Target, a bacterial rhodanese-related sulfurtransferase: MRALDRLQKWYADQCDGDWEHSFGIRIDTLDNPGWTVSVDLIDTVLQDKPYAPIRRGDSETDAQWLYCKVDSGRFEAAGGVACLPDMLEQFLCWAGY

Starting design, a minibinder of 63 residues: MSEARRELRRRSKREAAELRAALKRLFREHRRVAPSLSPEERAAVRRRIFDVFFMPASERAAQ

This is the structural model for those sequences.
Amino acid sequence: MRALDRLQKWYADQCDGDWEHSFGIRIDTLDNPGWTVSVDLIDTVLQDKPYAPIRRGDSETDAQWLYCKVDSGRFEAAGGVACLPDMLEQFLCWAGY
Amino acid sequence: MSEARRELRRRSKREAAELRAALKRLFREHRRVAPSLSPEERAAVRRRIFDVFFMPASERAAQ
């Protein structure tokens, strides 16, 4: 199953009529170029799940650079222009999706 | 939705935007000077990017 379909399933599983009014997923662009991904974990089963941070590649202008962490109730990722599927995969594998 | 939950949402949105903005400022500055950087200066920029991304949100807000 492709990462986008799995992300859609994860999001749908969090939606209980309340969580989605406060929390969600943000995917944005960087102008070096690249992407950020931010996923709210507050009030999910992931809220206190340990995460081993990811650091790969040269973060300068490398199309393949990737950093991932969990901090303050959010999954955060930043990466190069080619990394969006991999950024989603890092979250989804950790989430068990 | 409780007021506490709304405050957590506002904080979470703000912290995510602050990280993105910090990365964008750093990449814009690097782009401006990149042609003139030595290998040591390039390594320092890479370390700076790592430091910005991995800085805890609470510490970043204090700046």

The site lay largely across the target's strands and neighbouring loops, where Leu30, Trp65 and Tyr67 offered nonpolar surface among charged residues such as Asp28, Arg74 and Glu76. The binder met it mainly with two helices. All structures and binding effects described here were computed, not measured. Each variant was made by editing the incumbent, the best binder up to that point.

## Position 15

Changing glutamate 15 to tyrosine brought a decline in predicted binding. From the binder's first helix, the glutamate had formed a salt bridge with target Arg74, whereas the tyrosine only grazed target Ser72. The ring apparently found nothing to repay the lost charge pair.

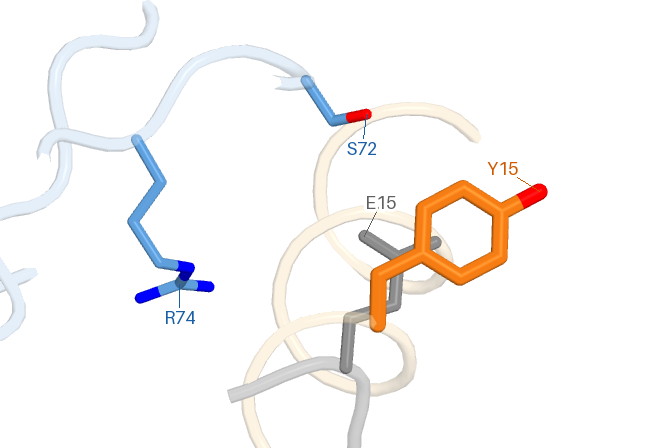
Glutamate 15 to tyrosine near target Ser72 and Arg74, with the old side chain in gray, the new in orange and target residues in blue. Dashes in these pictures mark polar contacts in a single prediction; the discussion ignores those that don't recur across predictions.

## Position 1

For methionine 1 to isoleucine, the model returned essentially unaltered binding. The terminal methionine had brushed target Asp18, His21 and Ser22, and isoleucine brushed only Asp18, so little seemed to be at stake. The starting design remained the incumbent.

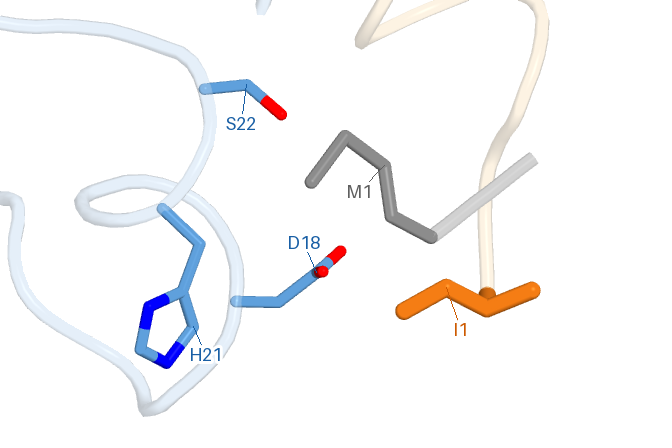
Methionine 1 to isoleucine, with target Asp18, His21 and Ser22.

## Position 50

Against the incumbent, phenylalanine 50 to methionine raised predicted affinity. The ring, on the second helix, had rested against target Arg55 and Tyr67, and methionine kept only Tyr67. A slimmer, flexible side chain may have fitted more easily, though the contacts alone did not explain the gain. The edit was carried forward.

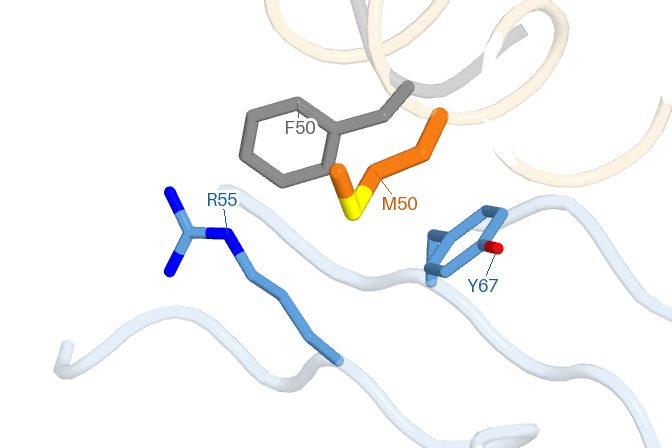
Phenylalanine 50 to methionine, with target Arg55 and Tyr67.

## Position 16

Changing alanine 16 to glycine improved modelled binding and gave a new incumbent. Alanine had lightly touched target Arg26, Ser38, Arg74 and Glu76; glycine grazed only the last two. Along the same helix, binder Arg9 gained salt bridges to target Asp18 and Asp43, while binder Arg5 lost its bridge to Asp18. Glycine usually destabilizes a helix, but removing the methyl group may have let this one settle better against the target.

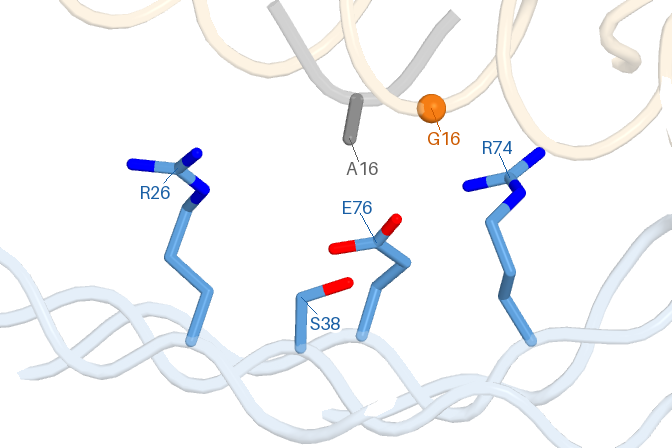
Alanine 16 to glycine, with target Arg26, Ser38, Arg74 and Glu76.

## Position 42

The prediction for arginine 42 to proline was impaired binding. A faint contact with target Glu60 gave way to packing against target Asp62, and contacts shifted along the first helix as well. Proline lacks the amide hydrogen used in helical hydrogen bonds, so it may have disturbed the second helix and with it the binder's seating.

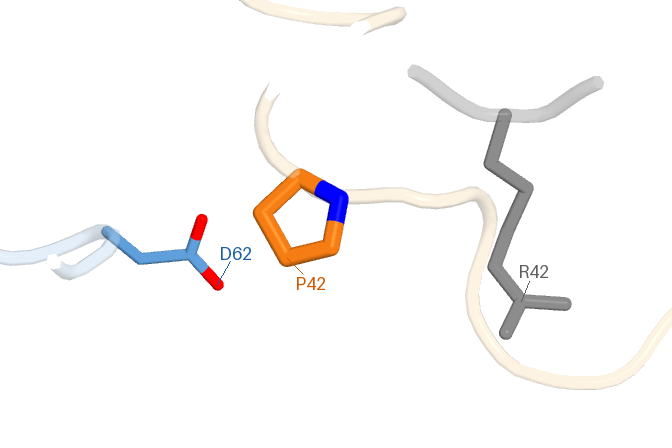
Arginine 42 to proline near target Asp62, with the old binder laid onto the new pose.

## Positions 9 and 16

Relative to the incumbent, arginine 9 to lysine together with glycine 16 to aspartate lowered predicted affinity sharply. Lysine lay against target Ser22 and Phe23 but lacked arginine's salt bridges to Asp18 and Asp43. The aspartate hydrogen-bonded to target Ser38, yet brought its negative charge close to target Glu76. Lost attraction and new repulsion were both plausible causes, and this variant could not separate them.

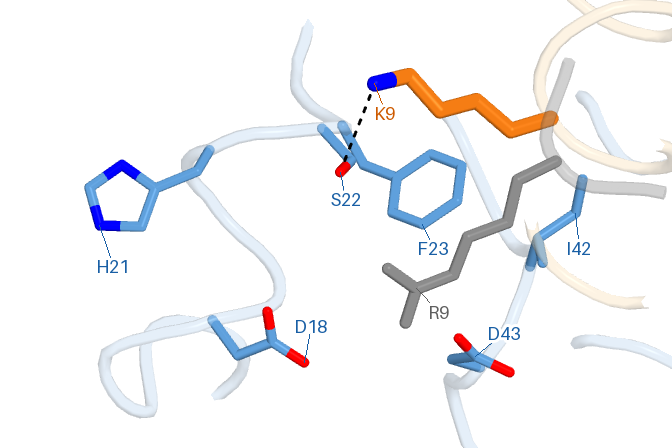
Arginine 9 to lysine, with target Asp18, Ser22, Phe23 and Asp43.

## Position 54

Changing phenylalanine 54 to valine produced a steep decline in computed binding. At the end of the second helix, the ring had packed against target Arg55, Tyr67 and Lys69, all of which valine scarcely reached. Nonpolar character was apparently of little use without sufficient length.

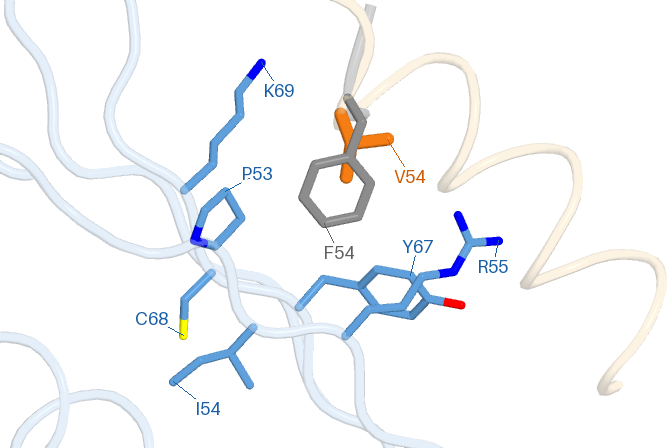
Phenylalanine 54 to valine, with target Arg55, Tyr67, Lys69 and their neighbours.

## Position 56

With proline 56 changed to asparagine, the model reported about the same binding. Either residue, in the loop after the second helix, only skimmed target Asp71, which suggested a minor role for this side chain. The incumbent kept its proline.

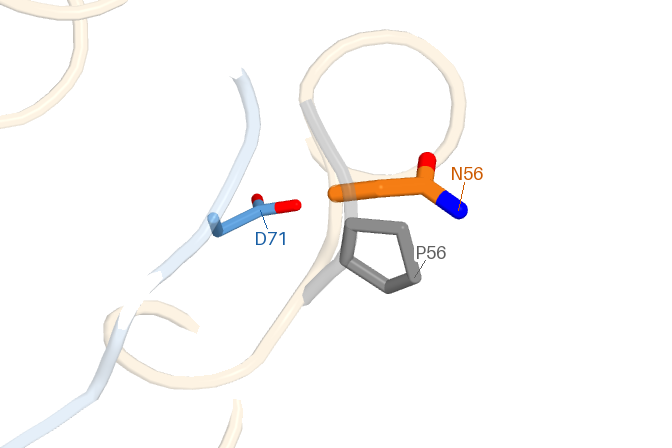
Proline 56 to asparagine, with target Asp71.

## Position 24

Compared with the incumbent, lysine 24 to isoleucine reduced expected affinity. Lysine had reached from the first helix to form a salt bridge with target Asp28. Isoleucine, shorter and uncharged, made only glancing contact with target Thr29, Leu30 and Asp31, probably too little to replace the ion pair.

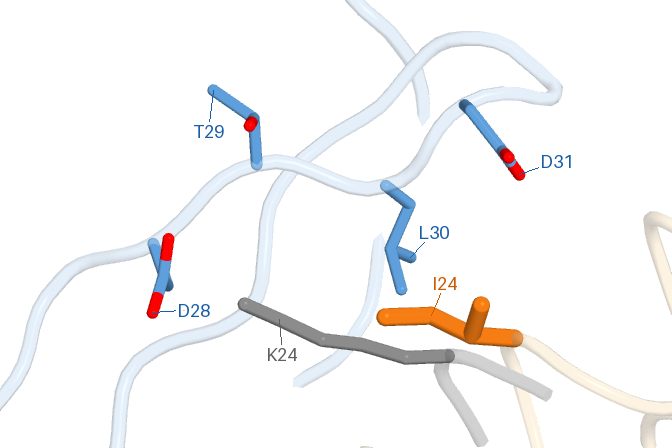
Lysine 24 to isoleucine, with target Asp28, Thr29, Leu30 and Asp31.

## Position 50 again

Changing methionine 50 to tryptophan caused a large drop in predicted binding. The indole kept target Tyr67 and added target Arg55, the same partners phenylalanine had. Both aromatic residues thus touched more of the target than methionine and ranked below it, which suggested that room here was limited.

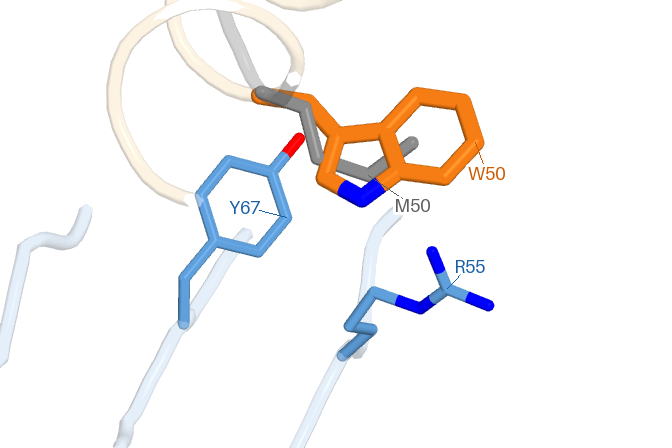
Methionine 50 to tryptophan, with target Arg55 and Tyr67.

## Position 16 again

For glycine 16 to arginine, the model gave weaker binding. Where glycine had hardly met the target, arginine pressed against target Ser38 and the similarly charged Arg26, and binder Arg9 lost its bridge to target Asp43. Repulsion may have contributed, but since even alanine ranked below glycine, crowding was the more general explanation.

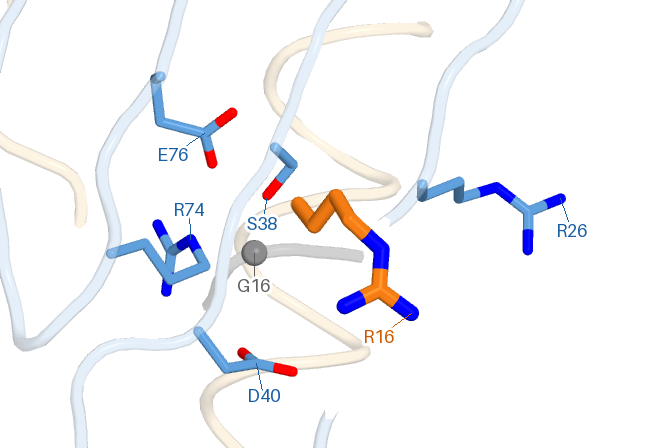
Glycine 16 to arginine, with target Arg26, Ser38, Asp40, Arg74 and Glu76.

## Position 8

Leucine 8 to isoleucine held predicted affinity near that of the incumbent, which stayed in place. Leucine, early in the first helix, had packed against target Ile42, and its isomer touched that residue only lightly. This contact seemed to tolerate some loosening.

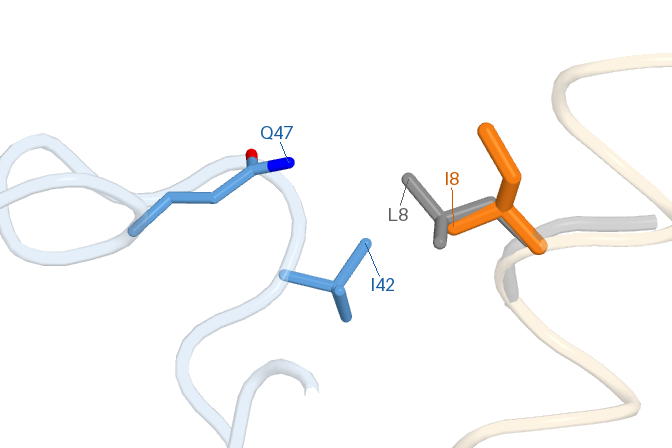
Leucine 8 to isoleucine, with target Ile42 and Gln47.

## Position 28

Changing arginine 28 to valine led to a decline in modelled binding. Arginine had only brushed target Asp31, and valine made no lasting contact, so the local change explained little. Earlier in the same helix, however, binder Arg20 lost its hydrogen bond to target Ser38 and its salt bridge to target Glu76. Valine, a poor helix former, may have acted indirectly.

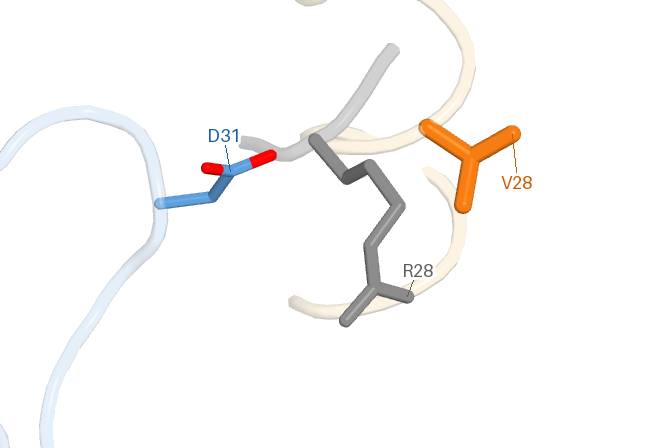
Arginine 28 to valine, with target Asp31.

## Positions 54 and 60

The computed result for phenylalanine 54 to methionine with arginine 60 to tryptophan was improved binding, and both edits passed into the incumbent. Methionine preserved the packing against target Arg55, Tyr67 and Lys69 and added Cys68. On the third helix, arginine had held a positive charge near target Lys69, while tryptophan made no steady contact. Better fit, relief of repulsion or both could have been responsible, as neither edit was tried alone.

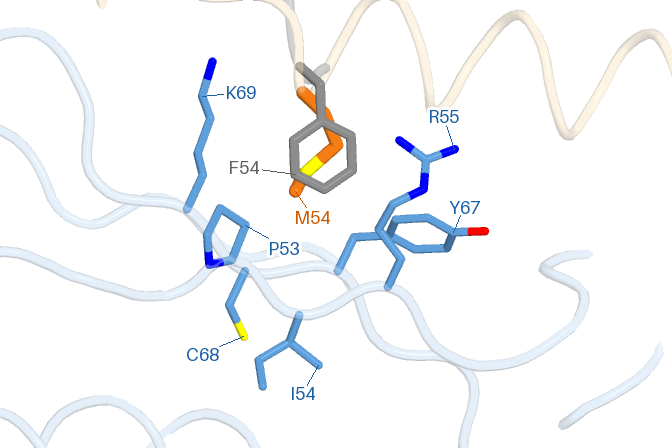
Phenylalanine 54 to methionine, with target Arg55, Tyr67, Cys68 and Lys69.

## Position 46

With the new incumbent as baseline, arginine 46 to lysine left predicted affinity about level and was not kept. From the second helix, arginine had lain against target Ser59 and Glu60. Lysine retained both, adding a salt bridge to Glu60 and a hydrogen bond to target Asn32. These bonds may have done little more than repay the cost of shedding water.

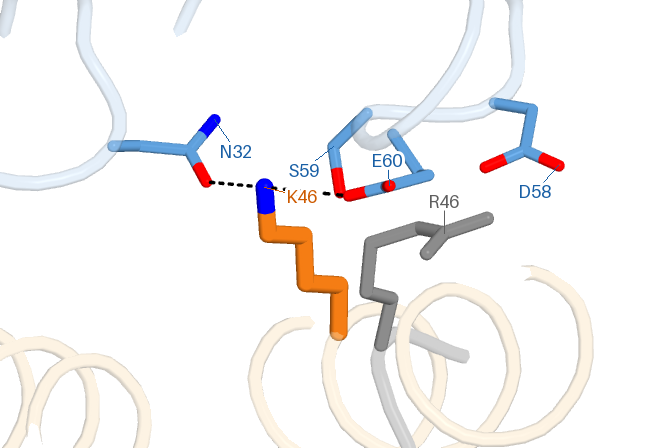
Arginine 46 to lysine, with target Asn32, Asp58, Ser59 and Glu60.

## Position 27

Changing phenylalanine 27 to asparagine brought a severe loss of predicted binding. The ring had joined the first helix to target Leu30, Asn32 and Trp65. Asparagine lay against target Asp31 instead, and binder Arg20 lost its bonds to target Ser38 and Glu76. A small polar amide probably could not replace the ring as an anchor on this largely nonpolar patch.

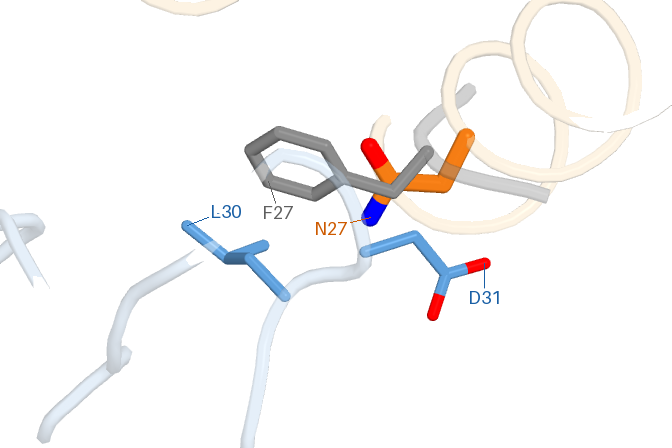
Phenylalanine 27 to asparagine near target Leu30 and Asp31, with the old binder laid onto the new pose.

## Position 24 again

For lysine 24 to arginine, the model showed binding much as before, and the incumbent stood. Arginine preserved the salt bridge to target Asp28, adding a hydrogen bond to the backbone of target Thr29 and packing against Leu30. Taken with the isoleucine variant, this suggested that the positive charge mattered more than the extra contacts.

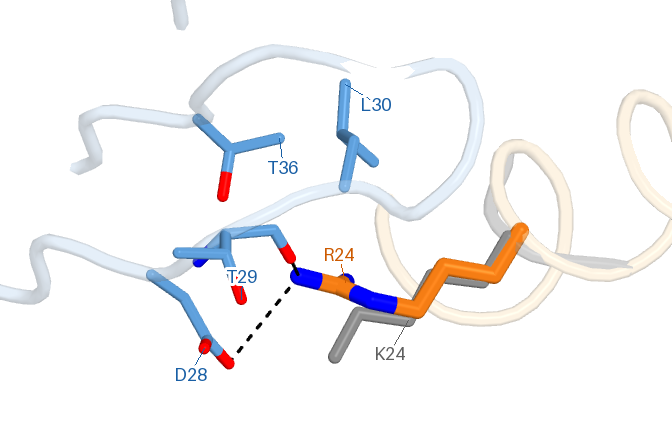
Lysine 24 to arginine, with target Asp28, Thr29, Leu30 and Thr36.

## The resulting design

The best design carried four edits: alanine 16 to glycine, phenylalanine 50 to methionine, phenylalanine 54 to methionine and arginine 60 to tryptophan. It ranked far above the start in predicted binding, and its interface was modelled with confidence.

Its sequence: MSEARRELRRRSKREGAELRAALKRLFREHRRVAPSLSPEERAAVRRRIMDVFMMPASEWAAQ

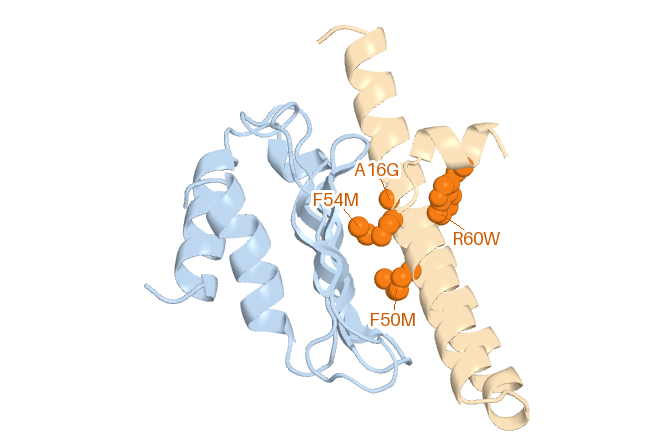
The final complex, with the target in pale blue, the binder in pale orange and the side chains that differ from the start as orange spheres.

## What the target wanted

The predictions favoured nonpolar side chains of the proper size on both main helices. Binder Phe27 covered target Leu30 and Trp65, while binder Met50, Phe53 and Met54 gathered around target Tyr67, although Phe53 was never varied. Position 50 did best with flexible methionine, and position 54 appeared to need a long reach. Position 16 did best with no side chain at all.

Around this core, the predictions favoured positive residues facing the target's acids: lysine or arginine at binder position 24 for target Asp28 and, less certainly, arginine at position 9 for target Asp18 and Asp43. Binder Arg20, also never varied, lost its bonds to target Ser38 and Glu76 in two poorer variants.

The binder changes that the predictions argued against were a small polar residue at 27, an aromatic ring at 50, a short side chain at 54, bulk or charge at 16, proline at 42, and trading the charged residues at 15, 24 and 28 for hydrophobic ones. Added contacts alone were a poor guide to predicted affinity, which seemed to depend more on whether a side chain's size and charge suited the surface it faced.